# Antibody mutations at the surface of an AAA+ ATPase domain

The target was an AAA+ ATPase domain-containing protein from Candidatus Hadarchaeia.

Target sequence: MRIILTGDRGVGKTTVCRRVIEIARKKGLSCVGTITSQQGEDLLVEDISTGERRLLAVVAGSREIPDGIPSCHFLFSREGIEFGRGALRKEGDLLIIDEFGRLELTGRGFDNALAAFKKHRSAILVVRDILKDELLEKLDGVDLRVVEITERNREEAPREIFELACGDVNAH

Starting antibody Fv, with heavy and light chains each numbered sequentially: VH: EVQLVESGGGLVKPGGSLKLSCAASGFTFDDYSMSWVRQSPEKRLEWVATILRYGALIYYPDSVKGRFTISRDNAKNTLYLQMSSLRSDDTAIYYCTRSYTVNFYFAYWGQGTILTVSS VL: DIVVTQSPKFMSTSAGDRVSITCKARQDINSYLNWYQQKPGQSPKLLIYRASNRHTGVPDRFTGSGSGTDFTLTISSVQSEDVADYFCQQDYRTSFTFGAGTKLELK

Predicted starting complex, target first:
């Protein structure tokens, strides 16, 4: 099953994704995709299949990136974006895209993210709650479920999310 | 055989509270999502709440969100619906239903328990 | 919420006739449409899940079809025990809505 994972900023969506990856790997499933994380004021992108990380963005004005792409208060690295795009071209049992943001909604950044999400039968795409409805409009007719992470459910949700994404949809 | 037995229905005044229970047997309760579905006197069916097997993922329609709380006790094989701020349009037969882990169609239904909200 | 519109509201037919009940969604719901039967004095019972799959024990005369926005329940040869109310229900996402129902009667 494809899952749109949503929730408020800072609620722990990335921690939930890492726990789902851990469960999947313990069951012998391969995981692919991207995780965007913060290191200081910088954004890093991680290739889930290899654990490798690259600089994705810096705070605008803090340092220069040649041919960088400005978005909000960040300056994005073209090399970091291409690294993430490469990670999303890989196939596996479970795809995770953490996070799908405004850059992607405008067809920039990880511009292959929606195609990768639609191609995988088991996938998790993380989006902030404020962007959820706009994303869902781009996914009209797509076979998916929506899951909201809250402070109340984030500790127990990973097991249920794994089963929803990777479980047998034809089971009785 | 799958059995779902609802209880706790009755007559309640507007603004009141009531807790419904559903005793489950004949299957491994922890393997399934559970739901409440209600049927009005006009025979209209309305989904009320769903809780997944571990109790972490819960869904409500806007009509009951904030007033109703679904819960489950997997040790007792029991599903609950705590209802508050009841209105006359909450009057219905309330059915306990079993769904599959990854699907949300209602495969098995109990016999229902009647809630009447009237002054 | 995704509104599903069911028609006809009432149907009077003869035993052995072929009948069809339609359910229309306001948006593309893929194949996430289910059909239920409710006989007088009974709880609802699942007939068809995911547009076209018969639930266990459902007779072959019941057929579901359609995808996207337009769905049909067909009874190929109506039996006297098929007198019931019929409901469609979508489970496309995290909102699950029912049609208003179709009452099937024999002449």
């Amino acid at each position: 099953m494809r899952i749109i994972l949503t929730g408020d900023r800072g609620v722990g969506k990335t921690t939930v994704c890492r726990r789902v990856i851990e469960i999947a790997r313990k069951k012998g499933l391969s995981c692919v995709g991207t995780i965007t994380s913060q290191q200081g004021e910088d954004l890093l992108v991680e290739d889930i299949s290899t654990g490798e990380r690259r600089l994705l963005a810096v705070v605008a004005g803090s340092r220069e990136i040649p041919d960088g792409i400005p978005s909000c208060h960040f300056l994005f690295s073209r090399e970091g974006i291409e690294f993430g795009r490469g990670a999303l071209r890989k196939e596996g049992d479970l795809l995770i895209i953490d996070e799908f943001g405004r850059l992607e909604l405008t067809g920039r950044g990880f511009d292959n993210a929606l195609a990768a999400f639609k191609k995988h039968r088991s996938a998790i795409l993380v989006v902030r709650d404020i962007l959820k409805d706009e994303l869902l409009e781009k996914l009209d007719g797509v076979d998916l479920r929506v899951v909201e992470i809250t402070e109340r459910n984030r500790e127990e949700a990973p097991r249920e999310i794994f089963e929803l994404a990777c479980g047998d949809v034809n089971a009785h | 055989e799958v059995q779902l037995v609802e209880s706790g229905g009755g007559l309640v005044k507007p603004g009141g509270s009531l807790k419904l229970s559903c005793a489950a047997s004949g299957f491994t309760f922890d393997d399934y999502s559970m739901s409440w579905v209600r049927q009005s006197p006009e025979k209209r069916l309305e989904w009320v709440a769903t809780i997944l097997r571990y109790g972490a993922l819960i869904y409500y329609p806007d009509s009951v969100k904030g007033r109703f709380t679904i819960s489950r006790d997997n040790a007792k094989n029991t599903l609950y619906l705590q209802m508050s701020s009841l209105r006359s349009d909450d009057t219905a037969i309330y059915y306990c239903t079993r769904s599959y882990t990854v699907n949300f169609y209602f495969a098995y239904w109990g016999q229902g328990t009647i809630l009447t909200v009237s002054s | 919420d995704i509104v599903v519109t069911q028609s006809p509201k009432f149907m009077s037919t003869s035993a052995g006739d072929r009948v069809s009940i339609t359910c229309k969604a306001r948006q593309d719901i893929n194949s996430y449409l289910n059909w239920y039967q409710q006989k007088p004095g009974q709880s609802p019972k699942l007939l068809i899940y995911r547009a076209s799959n018969r639930h266990t024990g459902v007779p072959d005369r019941f057929t579901g079809s359609g995808s996207g926005t337009d769905f049909t329940l067909t009874i190929s040869s109506v039996q006297s025990e098929d007198v019931a109310d019929y409901f469609c229900q979508q489970d496309y996402r995290t909102s699950f809505t029912f049609g208003a129902g179709t009452k099937l009667e024999l002449k």

All structures and outcomes were computed predictions, and none was confirmed by experiment.

## Contacts along the target strand and tail

The first variant carried heavy Asn103→Gln, replacing a hydrogen-bond partner of the target's Val169 backbone. Predicted affinity was maintained, and the starting design was kept. The longer amide lost the bond and only grazed target Arg145 and Val169, suggesting that the bond contributed little.

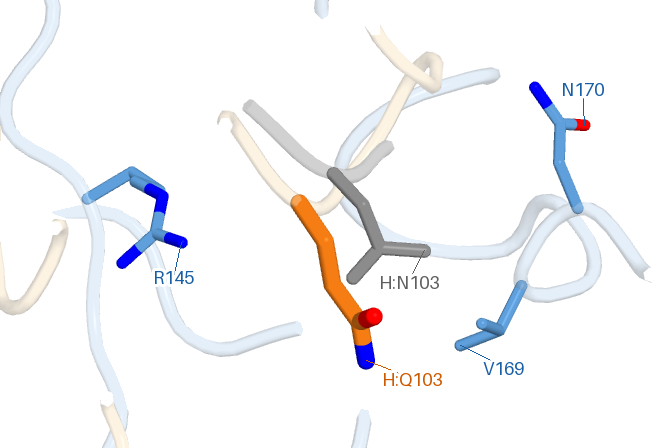
Heavy Asn103→Gln beside target Arg145, Val169 and Asn170, with the old side chain gray, the new one orange and the target blue. Only one of the repeated predictions is pictured each time, with dashes for its possible hydrogen bonds; the description keeps to bonds found in a majority of the models.

Light Arg93→Ile changed a residue that lay against target Leu136 and Leu144 and bonded to the Leu139 backbone. It likely left complex formation unaffected. Isoleucine met target Leu144 and Val146 and made a backbone hydrogen bond with Arg145, perhaps offsetting the losses.

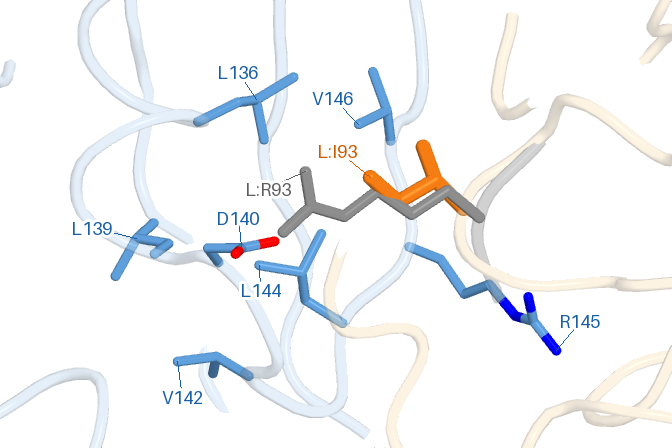
Light Arg93→Ile near target Leu136, Leu139 and Leu144 to Val146.

Heavy Tyr59→Lys altered a residue hydrogen-bonded to the backbone of target Val146. The variant was predicted to bind less well than the starting design. Lysine kept the bond, so the contacts do not explain the decline, although ordering a flexible side chain may be costly.

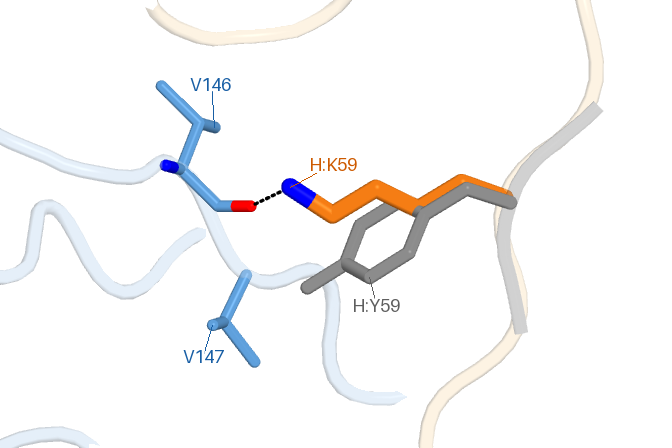
Heavy Tyr59→Lys beside target Val146 and Val147.

## CDR-H2 and the target helix

Heavy Leu57→Ile modified a residue that touched target Val147 and Glu160 and bonded to the latter through its backbone. Predicted affinity improved, making this the best design so far. Those contacts persisted, while heavy Ala56 reached target Ala157 and heavy Tyr105 engaged target His172. The β-branched side chain may have settled the loop more favorably.

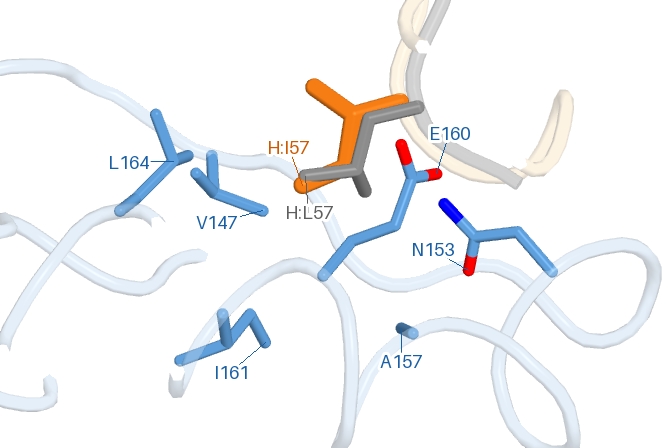
Heavy Leu57→Ile among target Val147, Ala157, Glu160 and Ile161.

Next came heavy Tyr54→Arg + heavy Ile57→Tyr + heavy Thr101→Met. Tyr54 had rested on target Arg159 and Glu160, Ile57 had bridged target Val147 and Glu160, and Thr101 had brushed target Glu163. The combination likely disfavored complex formation severely. No reliable binding geometry emerged, so crowding at heavy position 57 remains only a conjecture.

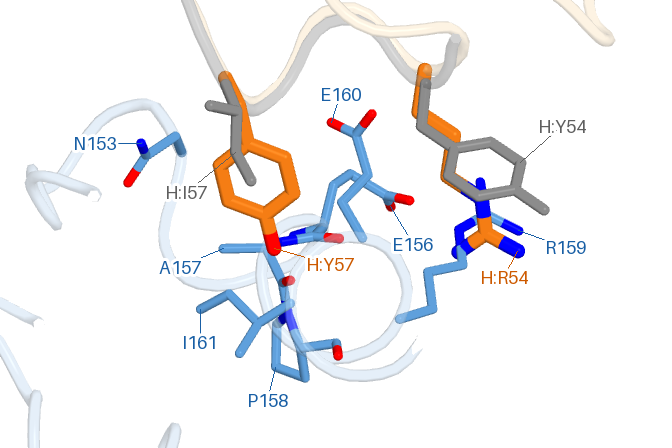
Heavy Tyr54→Arg + heavy Ile57→Tyr, overlaid on the earlier design's pose, near target Asn153 and Glu156 to Ile161.

## The CDR3 loops and their neighbors

Light Thr94→Ser removed a methyl group from a residue touching target Val146. Binding was presumably on par with the best design so far. Serine scarcely reached the valine, implying that this packing was dispensable.

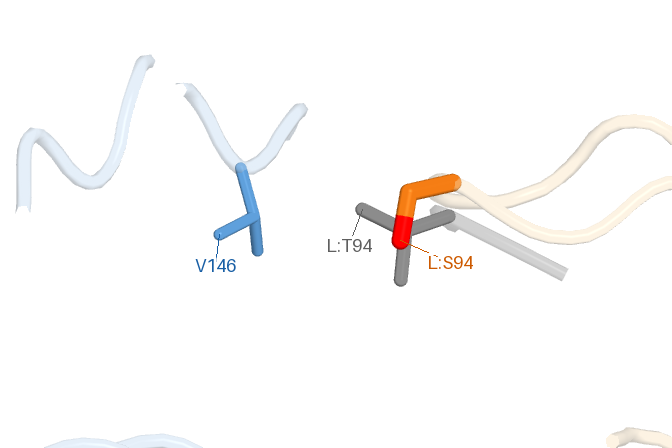
Light Thr94→Ser beside target Val146.

Heavy Tyr100→Leu replaced a ring lying against target Ala171. Modelled affinity held steady. Leucine made no lasting contact and heavy Tyr105 released target His172, but new contacts from heavy Asn103 to target Met1, Arg145 and Leu164 may have compensated.

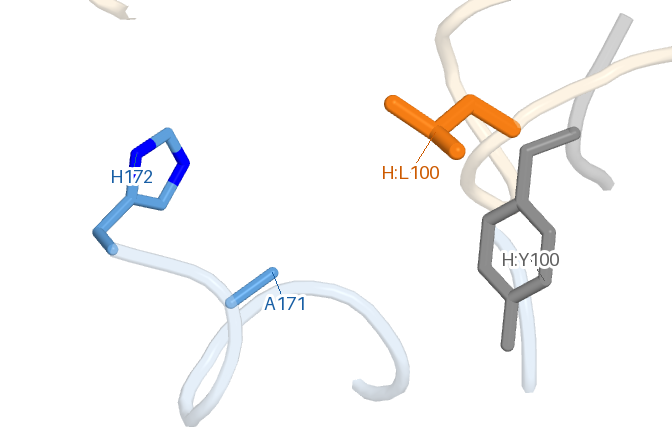
Heavy Tyr100→Leu near target Ala171 and His172.

In heavy Arg53→Tyr + heavy Phe104→Val, the arginine had formed a salt bridge with target Glu163 and a backbone bond to Glu160, while the phenylalanine had covered target Arg145 and Leu164. The pair likely hindered complex formation greatly. Tyr53 still touched target Glu163 but made neither polar interaction, and Val104 hardly reached target Arg145. Lost charge pairing, lost bulk or both could be responsible.

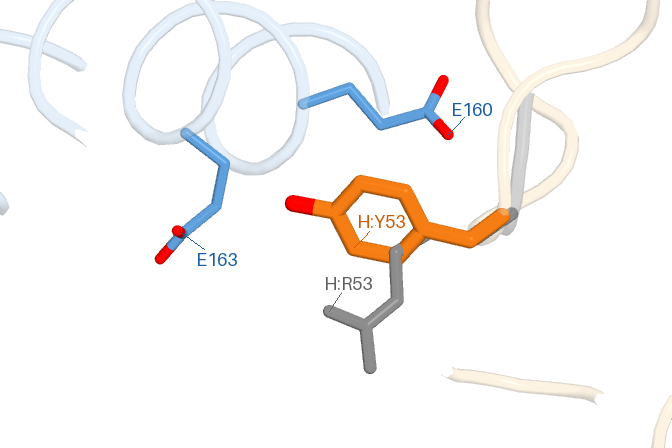
Heavy Arg53→Tyr beside target Glu160 and Glu163.

Heavy Leu52→Tyr + heavy Tyr54→Leu + heavy Gly55→Thr changed residues around target Glu160. The glycine had only skimmed it, whereas the leucine also met target Leu164 and the tyrosine target Arg159. The variant was presumably a weaker binder than the best design so far. Tyr52 lacked the Leu164 contact, Leu54 kept its predecessor's contacts, and Thr55 stayed marginal. Light-chain contacts with target Met1 and His172 also disappeared, possibly reflecting a shifted fit.

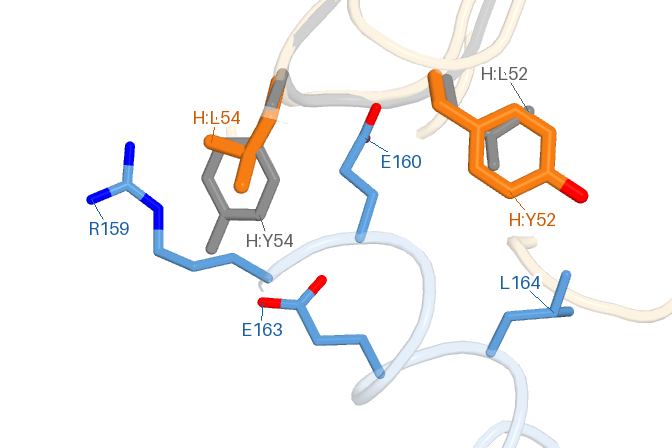
Heavy Leu52→Tyr + heavy Tyr54→Leu against target Arg159, Glu160, Glu163 and Leu164.

Heavy Asn103→Gln + light Asp28→Lys + light Thr94→Ser replaced residues then contacting the target's Ala171 backbone, Gly141 and Val146, respectively. Predicted affinity rose, and all three mutations were carried forward. Gln103 grazed target Val169, Lys28 stayed on target Gly141, and Ser94 bonded to the target's Val146 backbone. Light Asn30 gained a bond to the Gly141 backbone. Lysine may suit the nearby acidic target residues Asp140 and Asp143, but it was never tested alone, and the individually neutral mutations may have helped in combination.

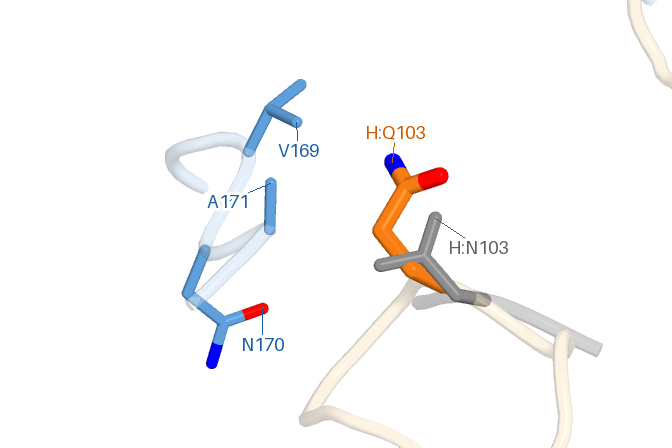
Heavy Asn103→Gln near target Val169, Asn170 and Ala171.

## The tip of CDR-H2

In heavy Tyr54→Asp + heavy Ala56→Val + light Tyr49→Leu, the original residues had contacted, respectively, target Arg159, Glu160 and Glu163; target Asn153, Glu156, Ala157 and Glu160; and target His172. Complex formation was likely much less favorable. Asp54 gained a salt bridge to target Arg159 but sat close to Glu160 and Glu163, where repulsion may have outweighed it. Val56 added bulk against the helix and Leu49 lost touch with the target, so the cause was not isolated.

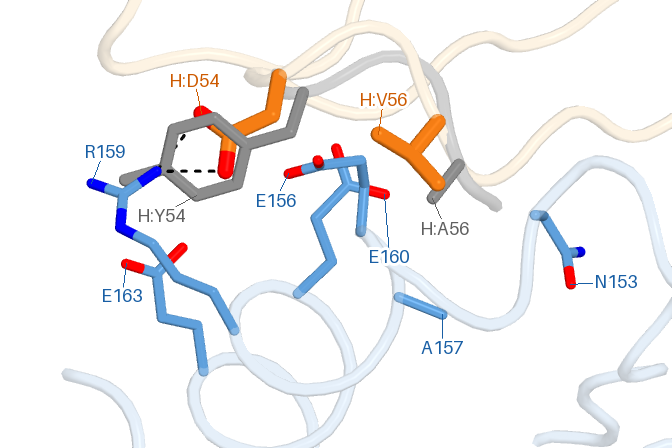
Heavy Tyr54→Asp + heavy Ala56→Val near target Glu156, Arg159, Glu160 and Glu163.

Heavy Ala56→Val was then made alone, at an alanine that lay against the helix and made backbone bonds to target Asn153 and Glu160. Expected binding was inferior to that of the best design so far. Valine retained the packing but lost the Asn153 bond, suggesting little room for branching.

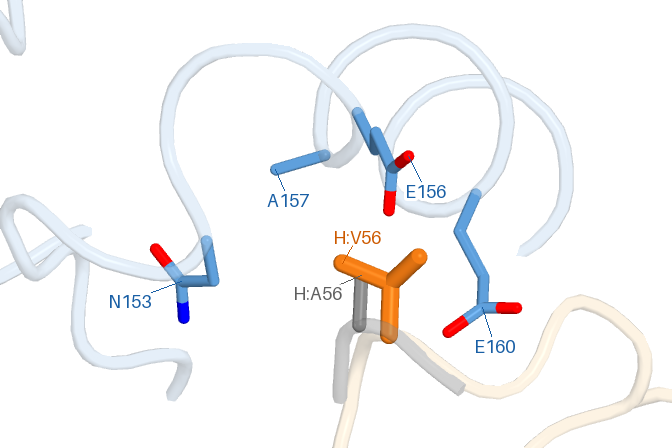
Heavy Ala56→Val among target Asn153, Glu156, Ala157 and Glu160.

## Contacts with the target's loops

Light Tyr92→Leu replaced a residue that touched target Gly141 and Val142 and hydrogen-bonded to their backbones. It likely made no difference to complex formation. Leucine gave up those bonds but lay against target Val142 and Asp143 and made a backbone bond with Arg145, apparently an even exchange.

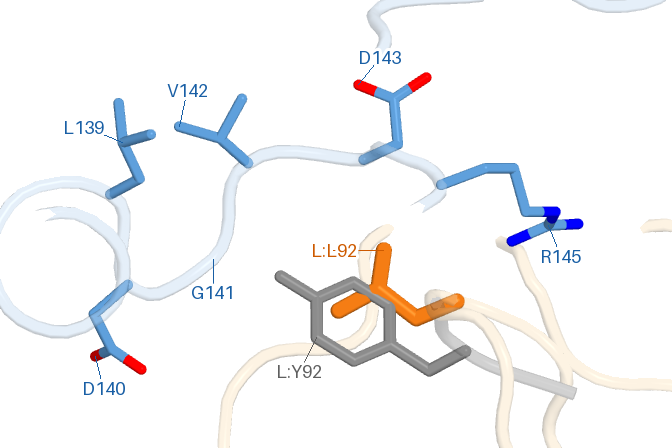
Light Tyr92→Leu beside target Gly141, Val142, Asp143 and Arg145.

Heavy Tyr100→Phe removed the hydroxyl from a ring touching target Asn170, Ala171 and His172. The variant presumably bound as well as the best design so far. Only the His172 contact remained, which, like the earlier leucine, suggested a permissive position.

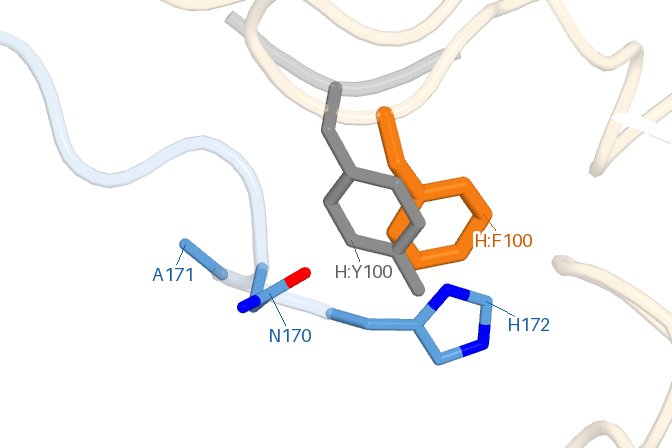
Heavy Tyr100→Phe near target Asn170, Ala171 and His172.

Light Asn30→Gln + light Tyr92→Phe altered an amide bonded to target Gly141 and Asp143, and the tyrosine bonded to target Gly141 and Val142. Computed affinity improved, and both mutations were kept. Gln30 preserved its bonds and added packing against target Asp143. Phe92 lost the tyrosine's bonds but spanned target Gly141 to Asp143 and made a backbone bond with Arg145. A closer fit to this loop may explain the gain, though neither mutation can be credited separately.

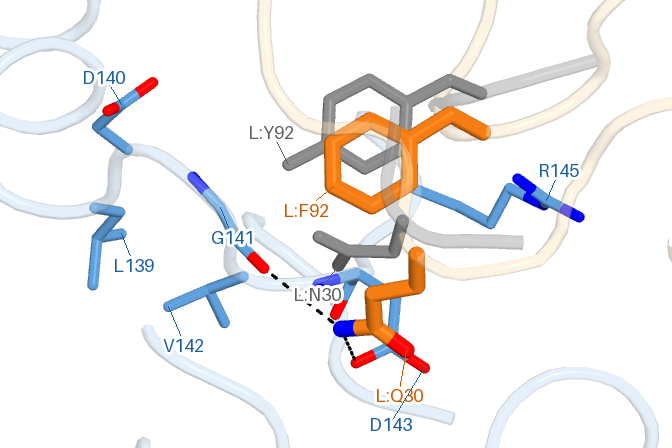
Light Asn30→Gln + light Tyr92→Phe beside target Leu139 to Asp143 and Arg145.

## The helix face and the CDR-L1 edge

Heavy Tyr54→Gln + heavy Ala56→Pro replaced the ring on target Arg159 and Glu160 and the alanine bonded to target Asn153 and Glu160. The pair likely disfavored complex formation strongly. Gln54 no longer reached target Arg159, and proline, lacking an amide hydrogen, lost the backbone bond to Glu160. Either loss could have mattered.

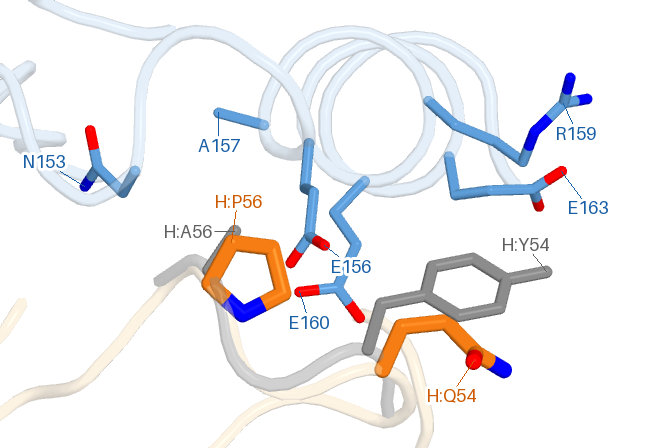
Heavy Tyr54→Gln + heavy Ala56→Pro near target Asn153, Arg159 and Glu160.

Light Lys28→Arg exchanged a residue that by then only brushed target Gly141. Predicted binding matched the best design so far, and lysine was retained. Arginine was equally peripheral and carried the same charge, which probably explains the similarity.

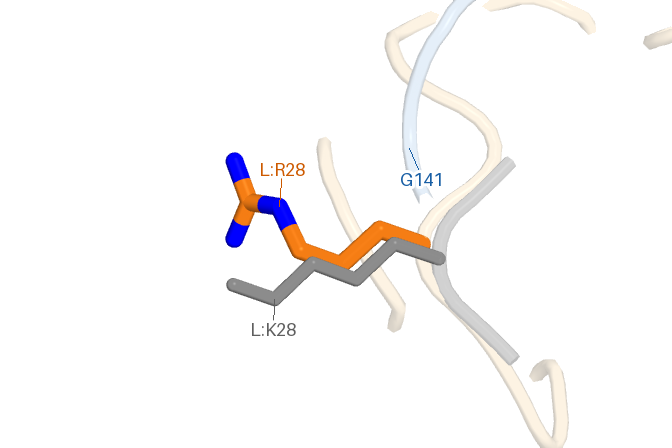
Light Lys28→Arg beside target Gly141.

## The interface as a whole

The best design overall combined heavy Leu57→Ile + heavy Asn103→Gln + light Asp28→Lys + light Asn30→Gln + light Tyr92→Phe + light Thr94→Ser. It was predicted to bind far better than the starting design, with a confidently modelled interface.

Final sequence: VH: EVQLVESGGGLVKPGGSLKLSCAASGFTFDDYSMSWVRQSPEKRLEWVATILRYGAIIYYPDSVKGRFTISRDNAKNTLYLQMSSLRSDDTAIYYCTRSYTVQFYFAYWGQGTILTVSS VL: DIVVTQSPKFMSTSAGDRVSITCKARQKIQSYLNWYQQKPGQSPKLLIYRASNRHTGVPDRFTGSGSGTDFTLTISSVQSEDVADYFCQQDFRSSFTFGAGTKLELK

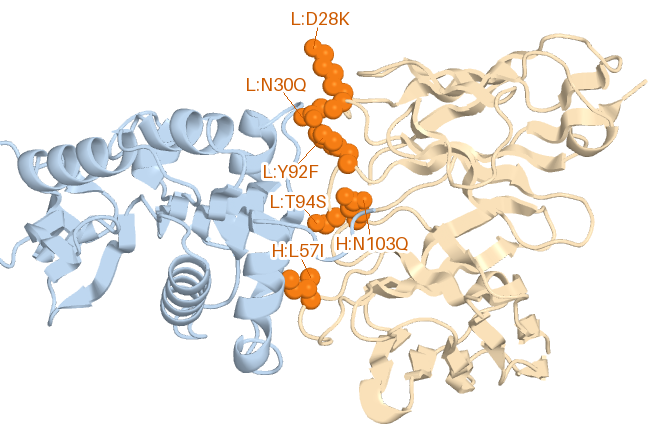
The final complex, with the target pale blue, the binder pale orange and side chains differing from the start as orange spheres.

The predictions favor a CDR-H2 whose backbone, from heavy positions 54 to 56 and on through 57, hydrogen-bonds to target Glu160. The preferred heavy-chain side chains are an aromatic Tyr54, a small Ala56 and a branched, hydrophobic Ile57. Around them, heavy Leu52 meets target Glu160, heavy Arg53 pairs with target Glu163, heavy Tyr59 bonds to target Val146, and heavy Phe104 covers target Arg145 and Leu164.

On the light chain, they favor the amide of Gln30 and the ring of Phe92 against target Gly141 to Asp143, a small hydroxyl at position 94, and possibly a positive charge at 28. Heavy positions 100 and 103 and light position 93 appear tolerant.

They argue against valine at heavy 56 and lysine at heavy 59. From combined mutations only, they also discourage proline at heavy 56, an acid at heavy 54, a large ring at heavy 57, and giving up heavy Tyr54, Arg53 or Phe104.